The starting design is a nanobody (VHH) that sits against Ferredoxin-2 using all three CDR loops and part of its framework. All structures and binding effects described here are computed predictions, and none has been measured.

Target sequence: MTYVVTDNCIACKYTDCVEVCPVDCFYEGENTLVIHPDECIDCGVCEPECPADAIRPDTEPGMEDWVEFNRTYASQWPVITIKKDPMPDHKKYDGETGKREKYFSPNPGTGD

Starting design: QVQLVESGGGLVQAGGSLRLSCAASGSISRIILTGWYRQAPGKERELVAAILSSTGYTYYADSVKGRFTISRDNAKNTVYLQMNSLKPEDTAVYYCAAKVRGRRDRYWGQGTQVTVSS

Co-folded model of the target and the binder:
């Protein structure tokens, strides 16, 4: 059981969620975040902290691909535990759908 | 800096209760999350319970759900862990830890031993 970061985070990357994680299982990409599903303790404290509503439980229907998306990049990207400024154009992309197909970058972020 | 001081540990019979306290001082206004962790001999430190400063949202590990309660007294800047129906498996050193806004590392207390005898 885990939480996962989904489409709404892409191109926004608000990072409000990372500081509340008791096990520090968030990993930073160039334009999004992921949760390491095998490190997550299913506590849910991060979900209400996201302004973009990007964090969802894996039990929500249709999340299987997002779980594997999160697992794939959590193994590659650096850990992030401190809130940063959002992406420069976050307001433009906040609320847009289909961002994984349009804008997702597989490149790592800088992390802590 | 934040300083955390635990108290309330000790020896107790199985089925008994203990209340742990974690008194915080220093830059306490920046505390985001306070947690209780435990480490049994030969095991890794594990999160037991946590409380979010802003909303009071609480988390419990499955192994303690229904038996342990985390709470906070804002006037005293103290977080409590009420431990009921204690089992020998709860034997560990219990640590209070705080996540502080803008800091990577948690601030940790010194730890308090809890021993539950059969």
């Amino acid at each position: 059981m885990t939480y996962v970061v989904t489409d709404n985070c892409i191109a926004c990357k608000y990072t409000d969620c990372v500081e509340v994680c008791p096990v520090d299982c968030f990993y930073e990409g160039e334009n999004t975040l992921v949760i390491h599903p095998d490190e997550c303790i299913d506590c849910g404290v991060c979900e209400p902290e996201c302004p973009a509503d990007a964090i969802r439980p894996d039990t929500e229907p249709g999340m299987e691909d997002w779980v594997e998306f999160n697992r794939t990049y959590a193994s590659q990207w650096p850990v992030i535990t401190i809130k940063k400024d959002p992406m420069p154009d976050h307001k433009k992309y906040d609320g847009e759908t289909g961002k994984r197909e349009k804008y997702f970058s597989p490149n790592p972020g800088t992390g802590d | 800096q934040v300083q955390l001081v635990e108290s309330g540990g000790g020896l107790v019979q199985a089925g008994g209760s203990l209340r742990l306290s974690c008194a915080a001082s220093g830059s306490i206004s920046r505390i985001i999350l306070t947690g209780w962790y435990r480490q049994a001999p030969g095991k890794e430190r594990e999160l037991v319970a946590a409380i979010l400063s802003s909303t009071g949202y609480t988390y419990y590990a499955d192994s303690v759900k229904g038996r342990f309660t985390i709470s906070r007294d804002n006037a005293k800047n103290t977080v409590y862990l009420q431990m009921n129906s204690l089992k020998p498996e709860d034997t560990a050193v219990y640590y209070c830890a705080a996540k502080v806004r803008g800091r990577r590392d948690r601030y940790w207390g010194q730890g308090t031993q809890v021993t539950v005898s059969s």

Numbering is sequential along each chain and follows no antibody scheme. In CDR1, I32 rests against target E19 and V20, and L33 against target P22. Framework Y37 hydrogen-bonds to the backbone of that proline, while framework L47 lies against target P22 and I41. In CDR2, L52 meets target V20, Y59 covers target I41 and C43, and Y57 leans on target V45 while hydrogen-bonding to the target's C43 backbone.

CDR3 is more polar. Its K99 and R106 form salt bridges with target D24 and hydrogen-bond to nearby target backbone, the G102 backbone bonds to target E19, and R104 touches target D112. Each round makes substitutions in the best design so far, called the template, and is compared with it.

Round 1 makes R30S in CDR1 and S54R in CDR2, and there is reason to expect that they make binding stronger. Neither R30 nor S30 holds a lasting contact with the target. S54 has none either, but the longer, positively charged R54 reaches target E49, a helix residue, and forms a salt bridge. That charge pair is the likelier source of the gain, although the substitutions are not tested apart. Both go into the template.

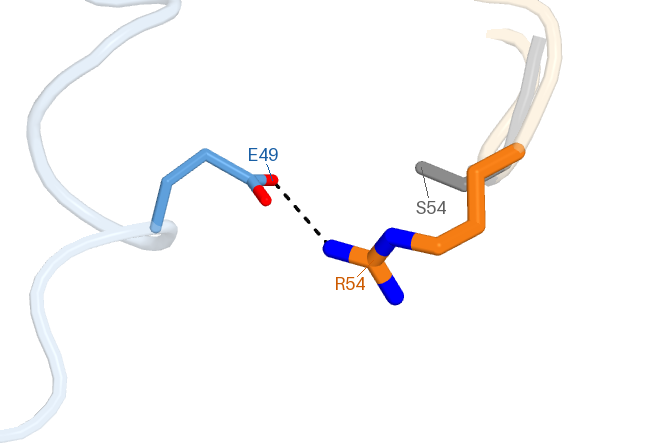
S54R beside target E49, with the old side chain in gray, the new one in orange and the target's residues in blue. The close-ups each come from a single predicted structure, whose polar contacts are dashed; the text goes by what most predictions agree on, which may be fewer bonds.

Round 2 looks at I32L in CDR1 and D105L in CDR3, and the predicted call is reduced binding. I32 lies against target E19 and V20, whereas leucine, which branches farther from the backbone, keeps only E19. Position 105 makes no stable contact either way. Binder L33 also leaves target P22, and K99 loses its hydrogen bond to the target's E19 backbone, suggesting a looser fit along this stretch. The template stays as it is.

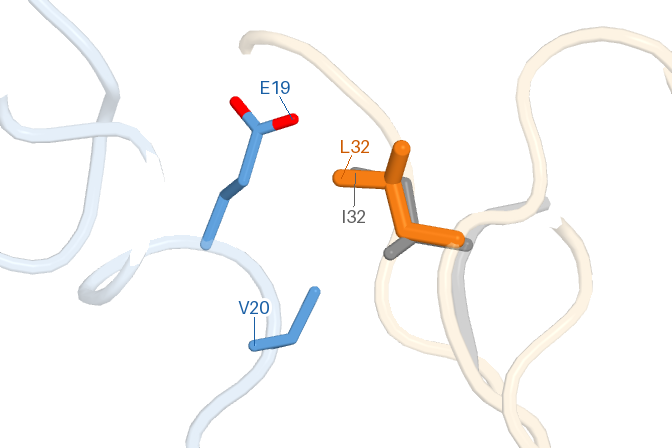
I32L with target E19 and V20.

In round 3, the CDR3 substitutions K99L and R103I appear to leave the modelled binder far worse at binding the target. K99 hydrogen-bonds to the backbone of target V18, E19 and C21 and pairs with target D24, while R103 only grazes target I82. The variant cannot be placed reliably on the target. Leucine can make none of the lysine's polar interactions, so K99L is the main suspect. Neither substitution is kept.

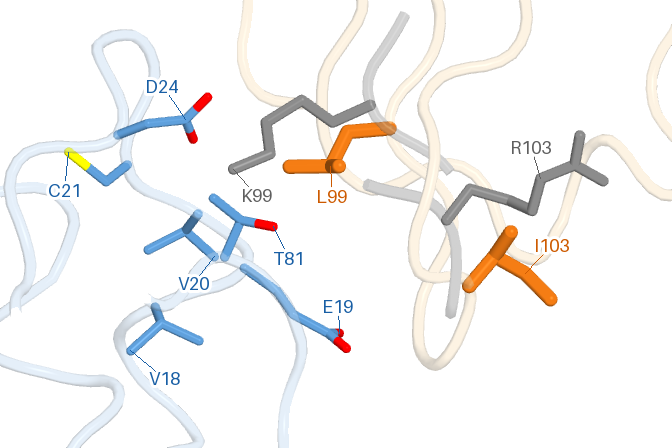
K99L and R103I with target V18, E19, V20, C21, D24 and T81.

Round 4 combines I32H, Y59V and R103L, one in each CDR, and the computed effect is unfavorable. H32 keeps target E19 but loses V20. Valine, shorter than tyrosine, still meets target C43 but no longer reaches I41, and position 103 skims target I82 as before. Binder L47 picks up target V23, while K99 loses its bond to the target's V18 backbone. Thinner nonpolar contact may explain the result, and the template is unchanged.

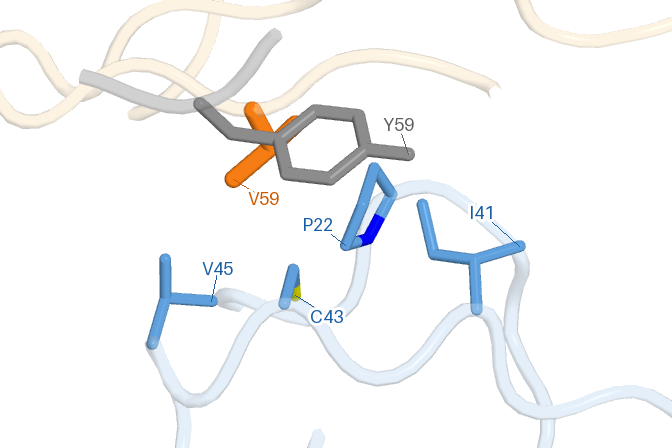
Y59V with target P22, I41, C43 and V45.

Round 5 makes R54A and Y57G in CDR2, and there is reason to expect weaker binding. Alanine gives up the salt bridge to target E49, and glycine loses the tyrosine's hold on target V45 and the C43 backbone. Elsewhere, binder L33 gains target V20 as I32 loses it, L52 leaves target V45, and K99 loses its bond to the target's E19 backbone. Trimming these long side chains probably costs CDR2 much of its grip, so the template keeps both.

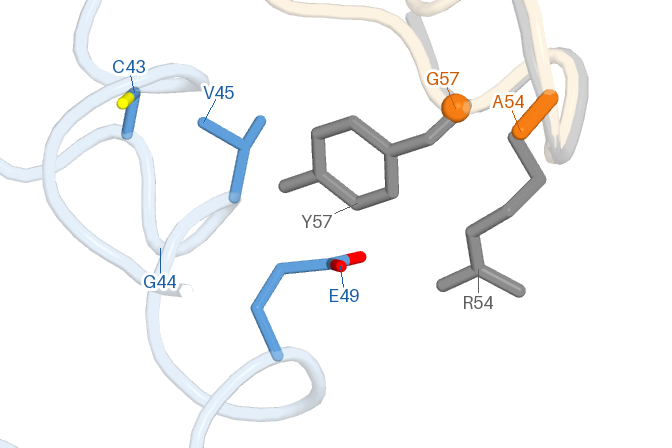
Y57G and R54A with target C43, G44, V45 and E49.

For round 6, G102D and R104G in CDR3, the predicted call is reduced binding. Position 102 only brushes target I82, whether glycine or aspartate. R104 lies against target D112 and forms a salt bridge with it, while G104 offers a backbone hydrogen bond to target T81 instead. Removing a positive charge and adding a negative one plausibly suits this acidic target poorly. The pair is dropped.

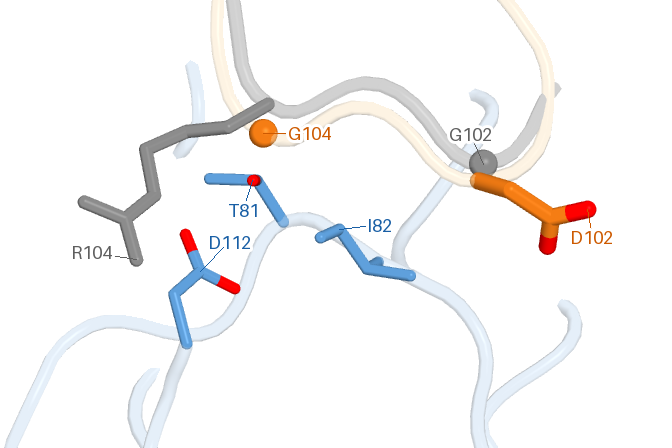
R104G and G102D with target T81, I82 and D112.

In round 7, K99R and R103Y in CDR3 appear, in this model, to leave the binder worse at binding. R99 keeps the salt bridge to target D24 and the contact with target E19, but loses the lysine's hydrogen bonds to the target backbone. Y103 stays as marginal to target I82 as R103 is, and the binder's G102 backbone gains a bond to target E19. Charge alone may not suffice at 99, where a compact ammonium group could fit better than a broad guanidinium. The template stands.

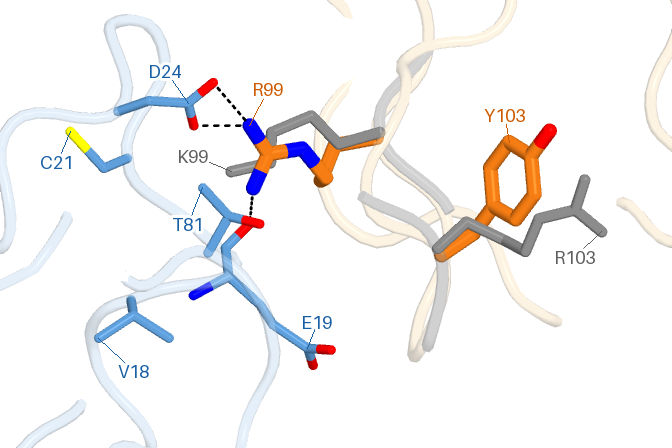
K99R and R103Y with target V18, E19, C21, D24 and T81.

Round 8 brings together I32L, R54S and D105L across the CDRs, with an unfavorable predicted effect. L32 again holds target E19 without V20. S54 hydrogen-bonds to target E49, probably a poorer link than the arginine's salt bridge. Binder K99 settles against target C21 and G102 bonds to target E19, but K99 loses its bonds to the target's V18 and E19 backbone, and R104 its salt bridge to target D112. The losses are too scattered to assign to one substitution, and none is kept.

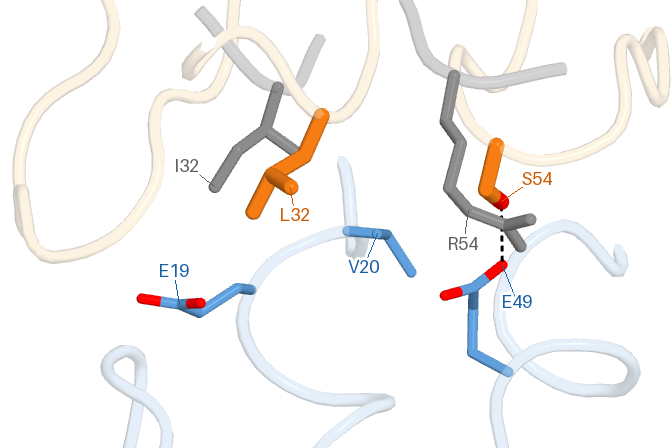
I32L and R54S with target E19, V20 and E49.

Round 9 makes Y59W in CDR2 and R104L in CDR3, and binding is expected to be much weaker. In the template, Y59 lies over target I41 and C43, and R104 pairs with target D112. No dependable arrangement emerges for the variant. Tryptophan may be too bulky for the tyrosine's place, and leucine cannot form a salt bridge, so either could be responsible. Both are set aside.

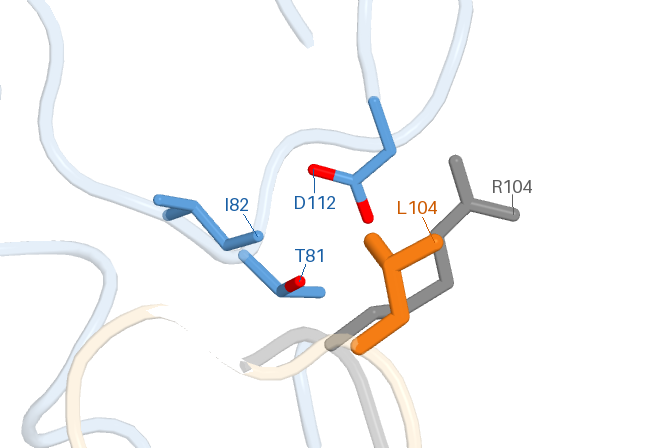
R104L with target T81, I82 and D112.

Round 10 looks at S29D in CDR1, T55V in CDR2 and R106P in CDR3, and the predicted call is enhanced binding. Position 29 has no lasting contact before or after. T55 has none either, but valine, with a methyl in place of the hydroxyl, settles against target P48. P106 gives up the arginine's salt bridge to target D24 and its bond to the target's P22 backbone.

The surrounding contacts shift too. Binder L33 moves from target P22 to V45, and L52 gains target P48 and E49, while Y37 loses its bond to target P22 and Y59 leaves target I41. Closer nonpolar contact around target V45 and P48 seems to outweigh the losses, though no single substitution can be credited. All three enter the template.

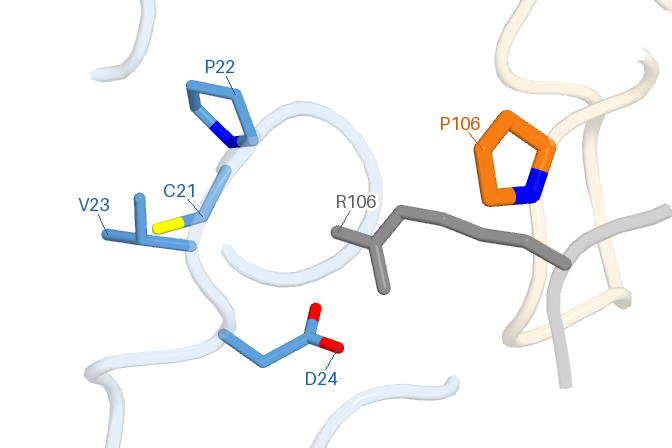
R106P with target C21, P22, V23 and D24.

In round 11, Y59S in CDR2 with K99H and R104Y in CDR3 appears to leave the modelled binder far worse at binding. In the new template, Y59 touches target C43, K99 lies along target V20 and C21, and R104 rests on target T81. The variant's placement is too uncertain to show what replaces these contacts. Losing the ring at 59 along with positive charge in CDR3 is a plausible cause, and the template is retained.

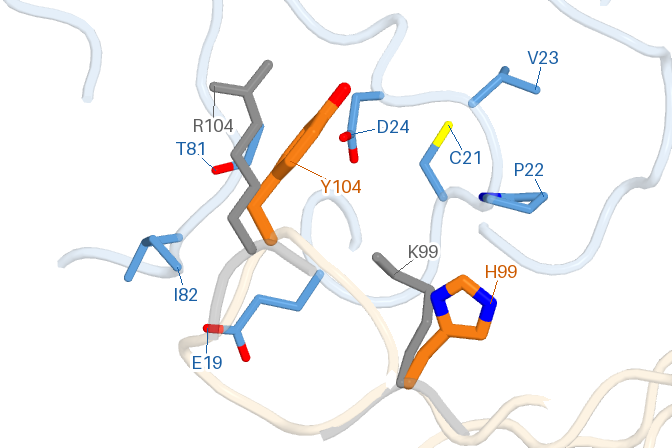
K99H and R104Y, laid onto the template's pose, with target E19, C21, P22, V23, D24, T81 and I82.

Round 12 pairs R54Q with Y59W in CDR2, and the computed effect is strongly unfavorable. R54 now bonds to the backbone of target P48 as well as pairing with target E49, and Y59 meets target C43. The variant finds no convincing position. Neutral glutamine cannot keep the salt bridge, and Y59W also features in the large drop of round 9, which hints at crowding without isolating it. Neither is carried forward.

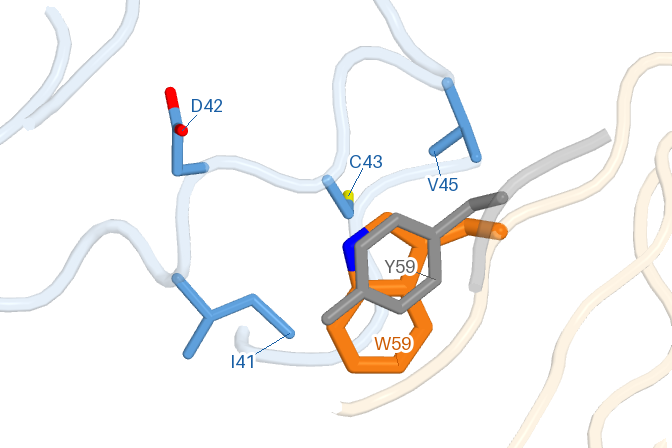
Y59W with target I41, D42, C43 and V45.

Round 13 makes I32L in CDR1 and G102F in CDR3, and there is reason to expect stronger binding. L32 keeps target E19 and lets go of V20, while F102 makes the same backbone hydrogen bond to target E19 that glycine does. These contacts do not explain the gain. I32L also appears in the losing rounds 2 and 8, so either its effect depends on its surroundings or G102F makes up for it. Both join the template.

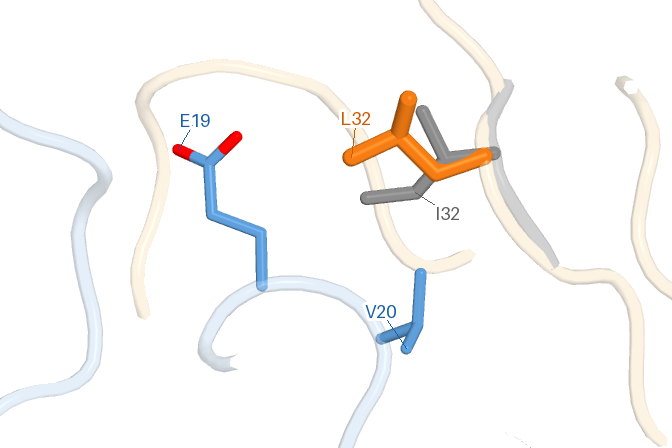
I32L next to target E19 and V20.

For round 14, L52E and R54Q in CDR2 with F102W in CDR3, the predicted call is sharply reduced binding. L52 nestles among target V20, V45, P48 and E49, R54 holds target P48 and E49, and the F102 backbone bonds to target E19. No trustworthy complex results for the variant. A likely difficulty is that E52 would put a negative charge on a largely nonpolar patch beside target E49, just as Q54 removes that residue's positive partner. The template is unchanged.

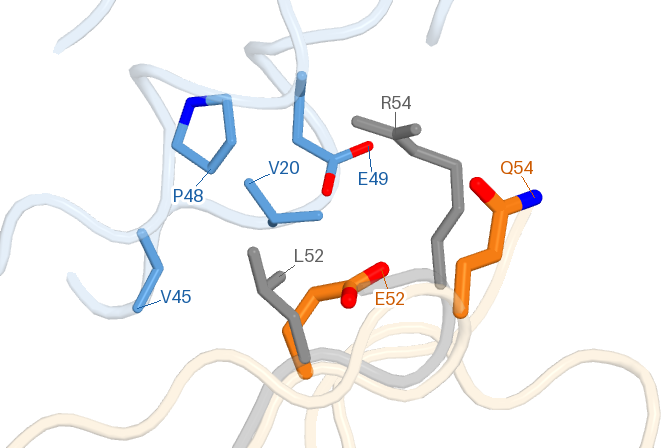
L52E and R54Q with target V20, V45, P48 and E49.

In round 15, L52I and Y57K in CDR2 with F102G in CDR3 appear, in this model, to leave the binder much worse at binding. Y57 spreads across target G44, V45 and P48 and bonds to the target's C43 backbone, a role that flexible lysine is unlikely to fill. Isoleucine changes the shape at 52, and F102G undoes part of round 13. With the variant's position unresolved, the shares of these changes are unknown, and none is kept.

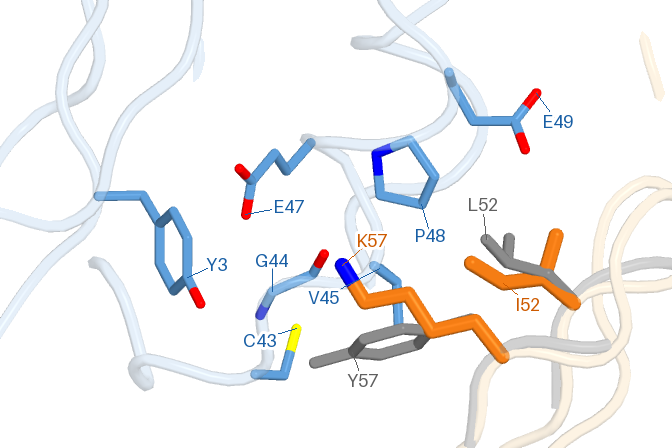
Y57K and L52I, laid onto the template's pose, with target Y3, C43, G44, V45, E47, P48 and E49.

Round 16 pairs T34V in CDR1 with V55T in CDR2, and the predicted effect is unfavorable. Position 34 has no stable contact in either form. V55 sits against target P48, whereas the similarly sized but more polar threonine only skims target P48 and E49. This supports a nonpolar side chain at 55, although an indirect effect of T34V remains possible. The template stays.

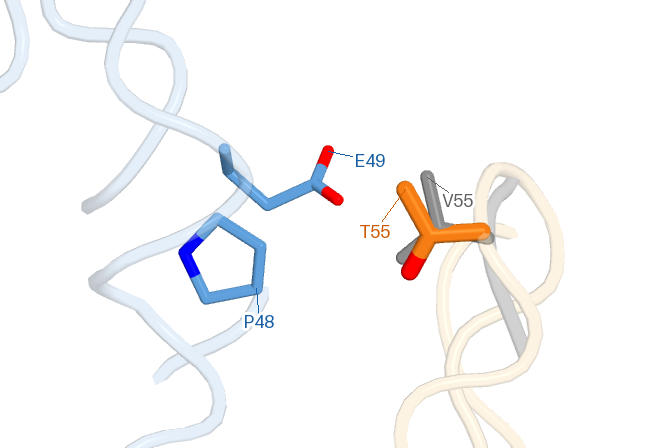
V55T with target P48 and E49.

Round 17 makes L32T in CDR1 and L52M in CDR2, and there is reason to expect far weaker binding. The template's leucines meet target E19 and the patch around target V45, respectively, but the variant cannot be positioned with any certainty. Threonine is shorter and more polar, and methionine, though nonpolar, is unbranched and more flexible, so leucine's shape may matter at either site. Both leucines remain.

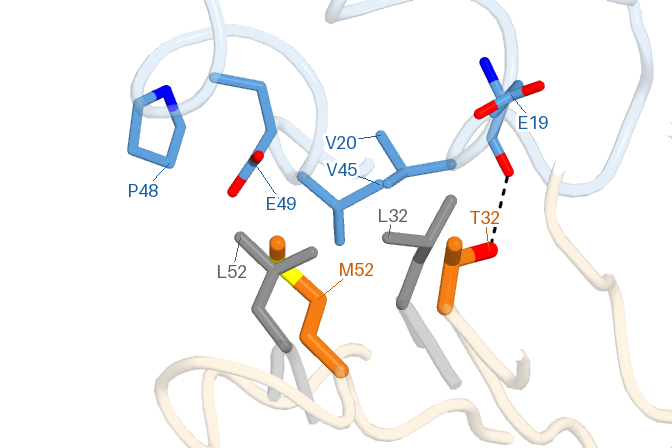
L52M and L32T with target E19, V20, V45, P48 and E49.

Round 18 looks at R54S in CDR2 and K99R in CDR3, and the predicted call is greatly reduced binding. In the template, R54 pairs with target E49, and K99 pairs with target D24 while lying along V20 and C21. The variant has no well-defined placement. Each substitution has appeared in an earlier losing combination, and together they may disturb both charged anchors. They are not kept.

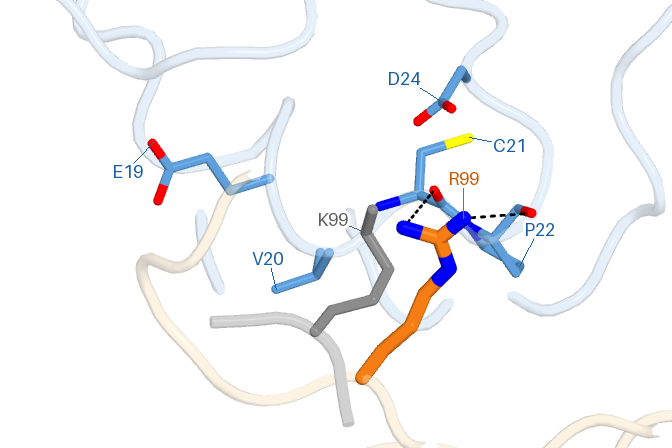
K99R with target E19, V20, C21, P22 and D24.

In round 19, L33E in CDR1 and Y57L in CDR2 appear to leave the modelled binder far worse at binding. L33 and Y57 both touch target V45 in the template, and no reliable bound structure emerges once they are replaced. Glutamate would bring a charge against that nonpolar side chain, and leucine lacks a hydroxyl to bond to the target's C43 backbone. Either could account for the drop, and the template is retained.

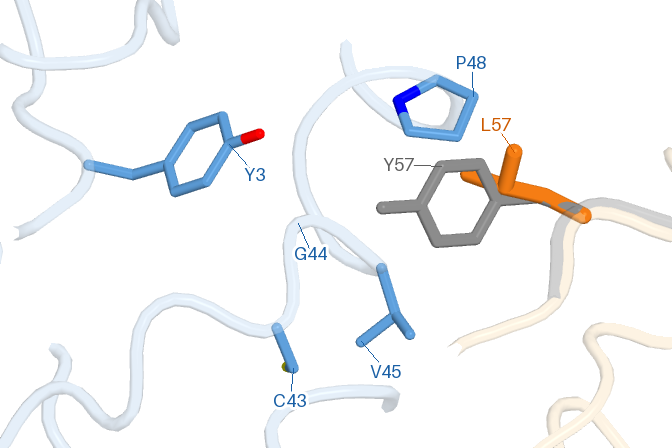
Y57L, laid onto the template's pose, with target Y3, C43, G44, V45 and P48.

The best design overall is the template from round 13, carrying S29D, R30S, I32L, S54R, T55V, G102F and R106P. It is predicted to bind far better than the starting design, and its interface is modelled with confidence.

Final design: QVQLVESGGGLVQAGGSLRLSCAASGSIDSILLTGWYRQAPGKERELVAAILSRVGYTYYADSVKGRFTISRDNAKNTVYLQMNSLKPEDTAVYYCAAKVRFRRDPYWGQGTQVTVSS

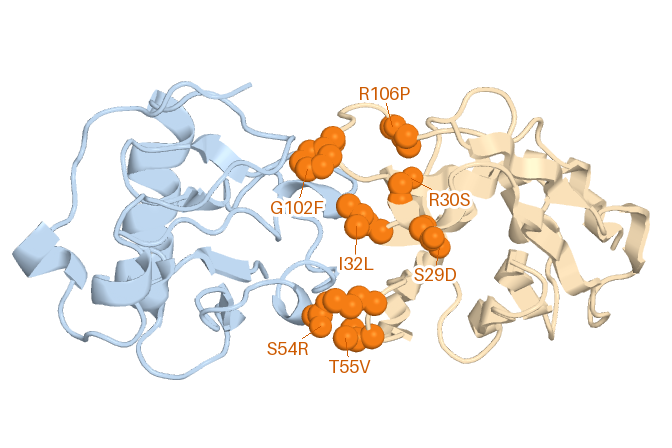
The whole final complex, with the target in pale blue, the binder in pale orange and the side chains that differ from the start as orange spheres.

The predictions favor a binder that covers the target's nonpolar surface around V45 and P48 and meets its acidic residues with positive charges. CDR2 carries much of this interface: leucine at 52, a small nonpolar valine at 55, tyrosine at 57 for both ring contact and a hydrogen bond to the target's C43 backbone, and tyrosine at 59 against the same cysteine. Binder L33 and L47 extend the nonpolar contact to target V45 and P22. The favored charged anchors are arginine at 54 for target E49 and lysine at 99 for target D24. Binder L32 and F102 are favored as a pair beside target E19, for unclear reasons. Every variant that replaces R104 does worse, whereas the salt bridge from R106 can be given up.

The predictions argue against acidic side chains at 33 or 52, removing the charge at 54, losing the ring at 57, and shrinking or enlarging the side chain at 59. Even the conservative K99R, L52I and L52M appear only in losing variants. Because every round changes more than one residue, these preferences are inferences from combinations.